Substitutions in an antibody Fv against a YdeI/OmpD-associated protein

The target is the protein annotated Bacteriocin-protection, YdeI or OmpD-Associated, possibly one domain of it: MPDDIRKALKDRGLYGKYEERPPYQQNDYIGWIDQAKREGTRDKRIRHMLDELEAGGLYMKTRWTG

The starting Fv, numbered sequentially along each chain, is: VH: QVQLQQPGAELVKPGASVKLSCKASGYTGTPGRFHWVKQRPGRGLEWIGRILQGIDFTKYNEKFKSKATLTVDKPSSTAYMQLSSLTSEDSAVYYCARNVFREFILSAYWGQGTTVTVSS VL: QAVVTQESALTTSPGETVTLTCRSSTGARKHNIYANWVQEKPDHLFTGLIGGTTKRLPGVPARFSGSLIGNKAALTITGAQTEDEAIYFCALEYGTTEVFGGGTKLTVL

Predicted starting complex, target first:
Amino acid sequence: MPDDIRKALKDRGLYGKYEERPPYQQNDYIGWIDQAKREGTRDKRIRHMLDELEAGGLYMKTRWTG
Amino acid sequence: QVQLQQPGAELVKPGASVKLSCKASGYTGTPGRFHWVKQRPGRGLEWIGRILQGIDFTKYNEKFKSKATLTVDKPSSTAYMQLSSLTSEDSAVYYCARNVFREFILSAYWGQGTTVTVSS
Amino acid sequence: QAVVTQESALTTSPGETVTLTCRSSTGARKHNIYANWVQEKPDHLFTGLIGGTTKRLPGVPARFSGSLIGNKAALTITGAQTEDEAIYFCALEYGTTEVFGGGTKLTVL
């Protein structure tokens, strides 16, 4: 877990919701965020993950009912 | 009831490139992962990589990073794999497989495979 | 560089319970290994059986079940049938990559 992602999850109170996701979703979020070459894109991807965790029912813009 | 359609065979020359297709039909309303797998006789299965249909996220087996390029055409639900700089080691059957995100099921549906023959 | 090991061959009889195993050589990350099972029948006919370690795919008979403990996945066939004679591959998902085992040839006599 990269430190900036872990901090972002904790700052939004979403670490627990992240840990409730299936392992493949957890790995896809981290892998997707880490593939960003620019910090601006990385930050957008982190926010995208956080928004989906907060809303629930979504994974990578796909409905998921967990 | 996802169906994956692949061409049956490709005959190509050494040094050339080939682009293999995998068209998904039946259940295409939910984005999924396309996986690509190589099979050579007596050598089992090798995972080449995966691509998500809904978002720009592709992951490769390191062995194939310089050999394979994965793309997807969202409107047609068609995944593609380009193999470059072909050698006899690339002669194999290549399968696509697809997961759907509606459930936890991964690698659920397989194509019939494309036999690639690299011959001089 | 994970190596995934399966039994090369197993023999069973109709009605018997048989368990196929699938193990990673690179030590397990806690509970982060995700297993898929695929059946190959003659003429390269591949059918997914188990995804997400334990989830049977639609149409897969209930006699097939999957499990994972540590770095070892298992496919159990409870009450094997003659049509279960096939090659069974596991794929272990490790992080964002998958690694296939060598396949197990199951003979049902």

Every structure and binding verdict here is computed, not measured.

1. The first variant is VH F101->Y + VL Y34->W. VH F101, in CDR-H3, rests against target Y24, Y59 and T62, while VL Y34, in CDR-L1, has no stable partner. With both substitutions, predicted binding is about unchanged, and the starting design remains the running best. The variant cannot be placed reliably on the target, so there is no structural explanation.

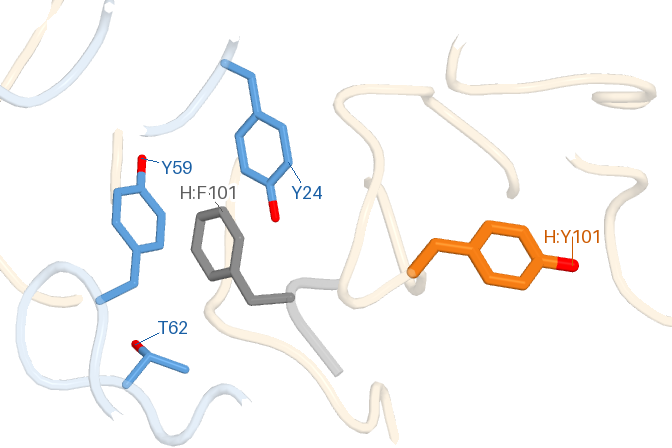
VH F101->Y is laid onto the earlier pose, with the old side chain gray, the new one orange, and target Y24, Y59 and T62 blue. In every panel, a dashed line is a polar contact in that particular model; some don't hold up in repeat predictions, and the text doesn't count them.

2. VL Y34->I replaces that same unengaged tyrosine with a branched aliphatic residue. In the prediction, this variant outperforms the running best and takes its place. VL I34 lies against target P23 and Y24, and nearby VL N32 gains a backbone hydrogen bond to target N27. The smaller side chain may let CDR-L1 settle against this helix.

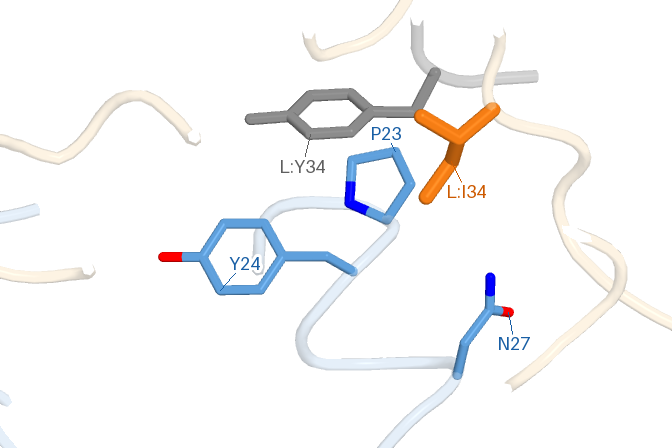
VL Y34->I is shown with target P23, Y24 and N27.

3. VH F57->L + VL T96->S alters CDR-H2 and CDR-L3. VH F57 covers target D28, G31, W32 and Q35, whereas VL T96 only grazes target N27, D28 and G31. The variant is expected to bind far less tightly than the running best, and its pose is uncertain. Leucine may cover the flat patch around target G31 less well than a ring does, though either substitution could be responsible.

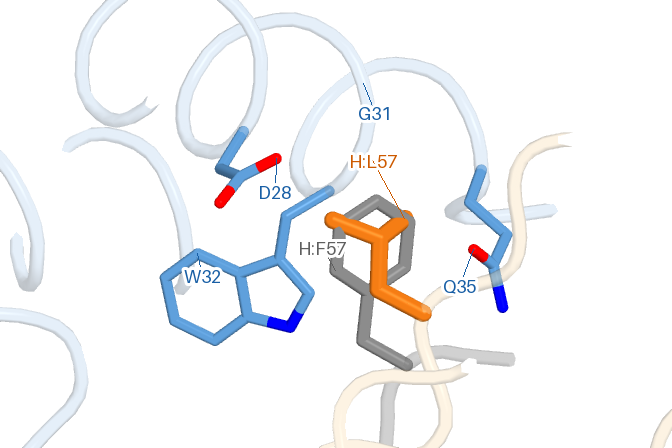
VH F57->L is shown with target D28, G31, W32 and Q35.

4. VH F101->V removes the ring that meets target Y24, Y59 and T62. The computed verdict is essentially no change, and phenylalanine stays. Valine gives up that packing but makes a backbone hydrogen bond to target Y24, suggesting that the ring is dispensable here.

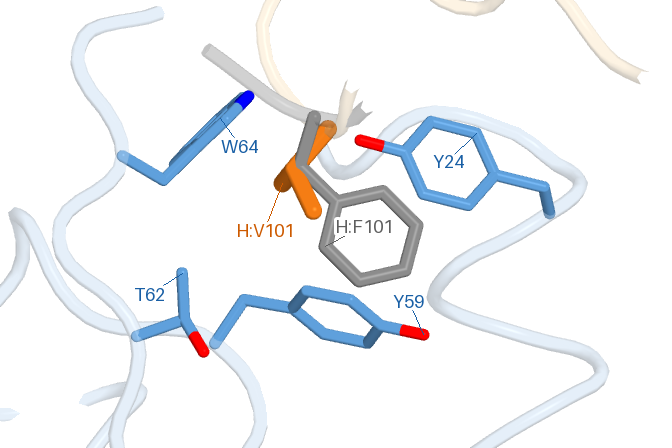
VH F101->V is shown with target Y24, Y59, T62 and W64.

5. VH F57->E + VL G95->T replaces the ring over target G31 and W32, along with a glycine that hydrogen-bonds through the backbone to target N27. With this pair, predicted binding is severely compromised, and no dependable pose emerges. A carboxylate would plausibly be unwelcome beside target D28, and threonine may strain CDR-L3, but the effects cannot be separated.

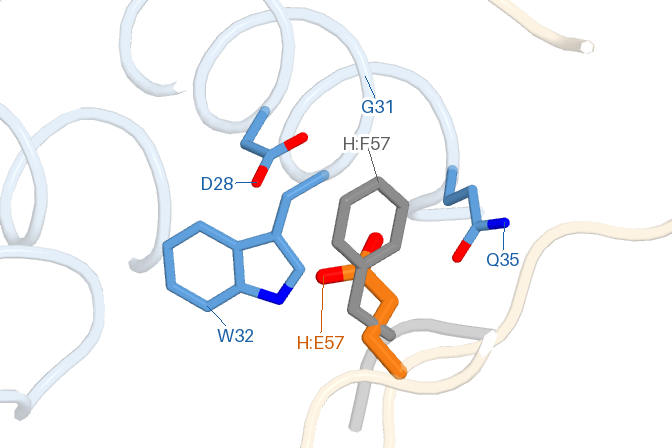
VH F57->E is laid onto the earlier pose beside target D28, G31, W32 and Q35.

6. VH R50->L replaces a CDR-H2 arginine that forms a salt bridge with target D28. The modelled variant fares worse than the running best. Leucine finds no lasting contact, and although VL T96 now leans on target D28, that apparently does not make up for the lost charge pair.

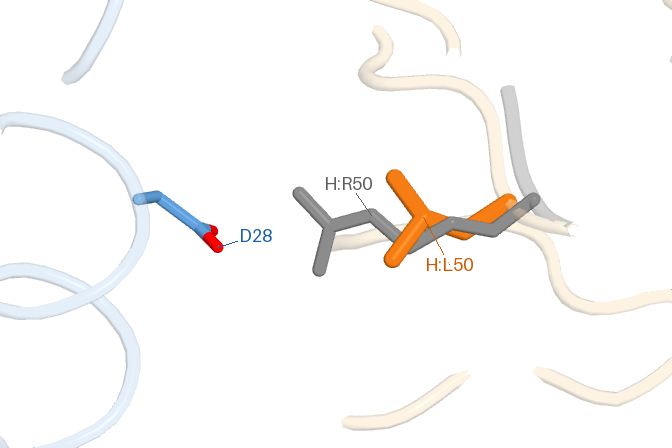
VH R50->L is shown with target D28.

7. VH I55->F + VH T58->E changes an isoleucine lying on target W32 and M60 and a threonine with a backbone hydrogen bond to target Q35. Binding is expected to be weaker than for the running best. Both positions keep their partners, and VH F55 adds target K61, but VH L106 loses target Y24. The bulkier ring or the new charge may shift how the Fv sits.

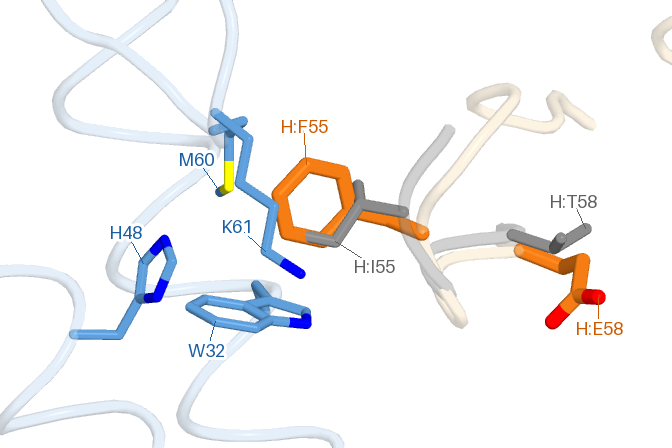
VH I55->F + VH T58->E is shown with target W32, H48, M60 and K61.

8. VH G54->S + VH F57->W gives a side chain to a glycine with no steady partner and enlarges the ring over target D28, G31, W32 and Q35. The predicted verdict is improvement, and both are carried forward. VH S54 hydrogen-bonds to target T62 and the backbone of target M60, while VH W57 keeps the old footprint and adds a hydrogen bond to target Q35. Adding polar bonds without sacrificing packing probably helps, though neither substitution can be credited alone.

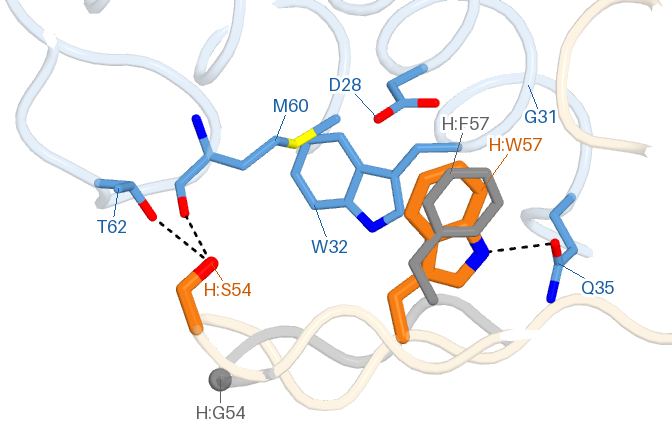
VH G54->S + VH F57->W is shown with target D28, G31, W32, Q35, M60 and T62.

9. VH F101->M puts a flexible chain where the ring touches target Y24, Y59 and T62. This leaves predicted binding much as it is, so the running best stands. Methionine makes no persistent contact, and VH F104 slips off target P22, again suggesting that the phenylalanine at VH 101 contributes little.

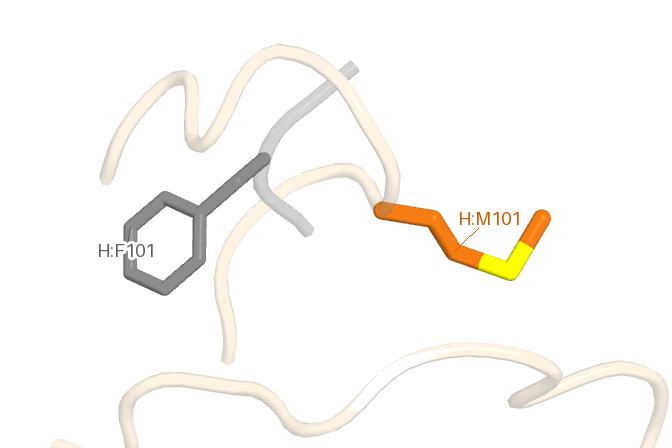
VH F101->M is shown with the old binder laid onto the new pose and no target residue near enough to draw.

10. VH I55->L + VL G95->N changes a residue in contact with target W32, M60 and K61 and another that now only brushes target N27. The variant performs on par with the running best in the prediction and is not kept. VH L55 holds the same partners, so either aliphatic shape seems to fit, while VL N95 engages nothing. Elsewhere, VH W57 reaches target M60, VH L106 leaves target Y24, and VL E93 approaches the like-charged target D28, changes that may offset one another.

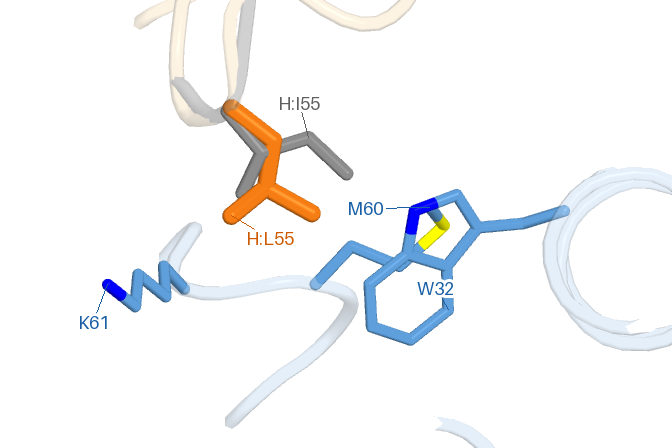
VH I55->L is shown with target W32, M60 and K61.

11. VL N32->E + VL I34->R puts charges into CDR-L1. VL N32 touches target P23 and hydrogen-bonds to target Q26 and N27, while VL I34 sits against target P23 and Y24. The variant is predicted to bind much less tightly than the running best. VL E32 disengages, VL R34 retains only target P23, and VH F101 loses target Y59. This uncharged patch seems to prefer compact, neutral partners.

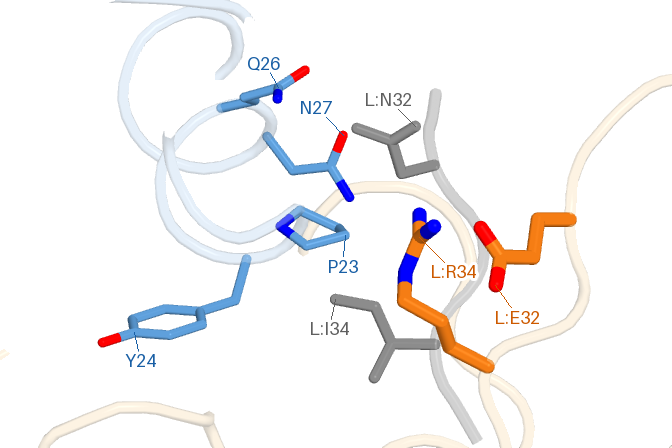
VL N32->E + VL I34->R is shown with target P23, Y24, Q26 and N27.

12. VH F34->Y + VH F104->K changes a CDR-H1 residue with no stable target contact and a CDR-H3 ring resting on target P22 and W64. The computed verdict is improvement, making this the running best. VH Y34 still has no partner, VH K104 keeps only target P22, and VL E93 comes close to target D28, another acid. These contacts do not explain the gain.

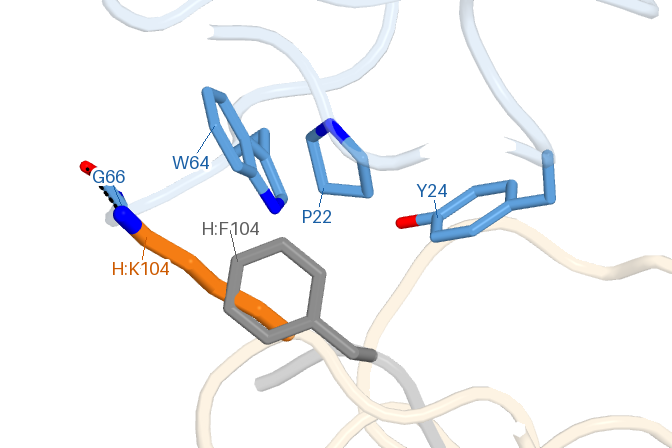
VH F104->K is shown with target P22, Y24, W64 and G66.

13. VH W57->F + VL N32->S replaces the indole bonded to target Q35 and shortens the asparagine that engages target P23, Q26 and N27. With both made, predicted binding suffers badly. VH F57 covers the same surface without the hydrogen bond, and VL S32 merely skims target P23 and N27. The lost polar bonds probably outweigh new contacts from VH I55 to target H48 and from VH D56 to target W32.

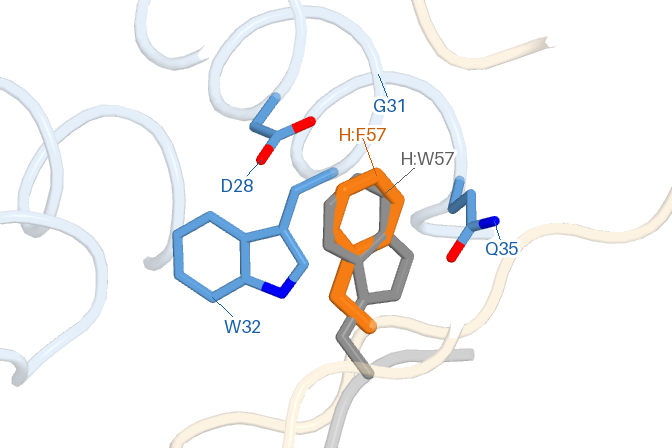
VH W57->F is shown with target D28, G31, W32 and Q35.

14. VH F101->Y now comes alone, at a ring whose only partner at this stage is target Y24. The modelled variant does better than the running best and replaces it. VH Y101 spans target P22, Y24 and W64, and VH L52 gains target Y59, although VH K104, VL N32 and VL I34 lose target P22, P23 and Y24, respectively. Tyrosine may bridge the helix and loop in a way that phenylalanine, valine and methionine do not. Its neutral result in variant 1 comes with another background and a second substitution.

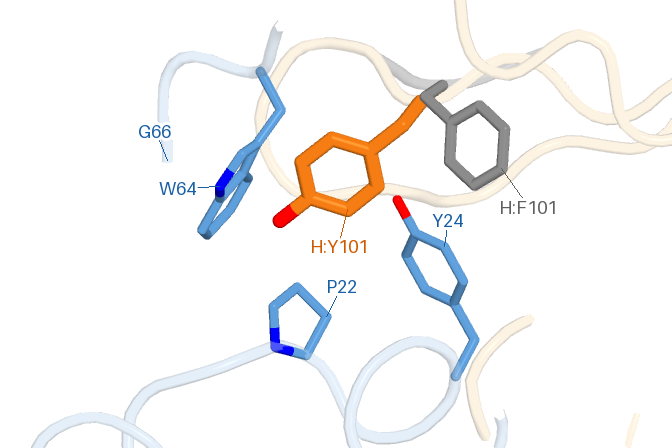
VH F101->Y is shown with target P22, Y24, W64 and G66.

15. VH L52->S puts a small polar residue where leucine nestles against target Y59 and M60. The variant is expected to bind far more weakly than the running best. No trustworthy pose is found, but losing hydrophobic cover for this target loop is a plausible cause.

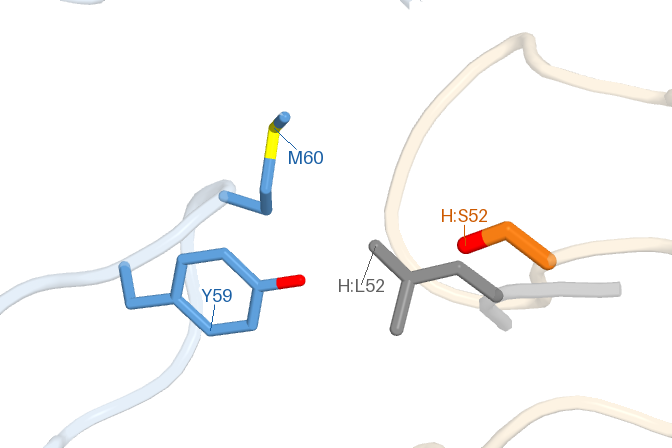
VH L52->S is shown with target Y59 and M60.

16. VH L106->G removes a CDR-H3 side chain lying against target Y24. The predicted verdict is severe impairment. That contact disappears, VH Y101 loses target P22 and W64, and VH L52 loses target Y59, even as VL N32 and VL I34 regain target P23 and Y24. The leucine probably both buries target Y24 and helps position the VH loops.

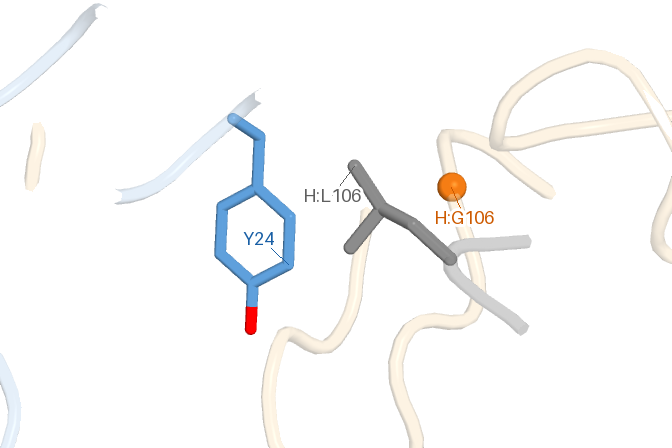
VH L106->G is shown with target Y24.

The best design overall is variant 14, which has a confidently modelled interface and is predicted to bind far better than the start. It carries VH F34->Y + VH G54->S + VH F57->W + VH F101->Y + VH F104->K + VL Y34->I.

Its sequence is: VH: QVQLQQPGAELVKPGASVKLSCKASGYTGTPGRYHWVKQRPGRGLEWIGRILQSIDWTKYNEKFKSKATLTVDKPSSTAYMQLSSLTSEDSAVYYCARNVYREKILSAYWGQGTTVTVSS VL: QAVVTQESALTTSPGETVTLTCRSSTGARKHNIIANWVQEKPDHLFTGLIGGTTKRLPGVPARFSGSLIGNKAALTITGAQTEDEAIYFCALEYGTTEVFGGGTKLTVL

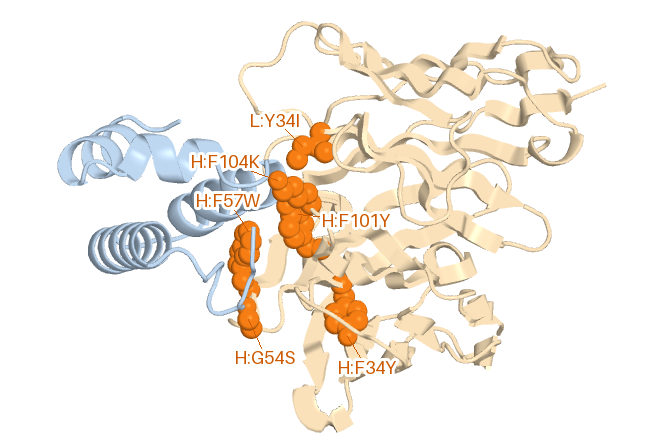
The final complex is shown with the target pale blue, the binder pale orange, and side chains that differ from the start as orange spheres.

Against this target, the predictions favor hydrophobic cover for target Y24, Y59 and M60, supplied by VH L106 and VH L52, and positive charge facing target D28, supplied by VH R50 and the unvaried VH R33. Over target G31 and W32 they favor an aromatic residue at VH 57, best as tryptophan together with serine at VH 54, a pair that adds hydrogen bonds to target Q35, M60 and T62. A medium aliphatic side chain suits VH 55. Around target P22 to N27, they prefer isoleucine at VL 34, asparagine at VL 32 and, in the final background, tyrosine at the otherwise tolerant VH 101. VH Y34 and VH K104 are favored as a pair, for unclear reasons.

The predictions argue against cutting back VH L52 or VH L106 and against removing the charge of VH R50. On the less direct evidence of paired substitutions, they also disfavor losing the ring at VH 57, shortening VL N32, and placing charges at VL 32 and VL 34.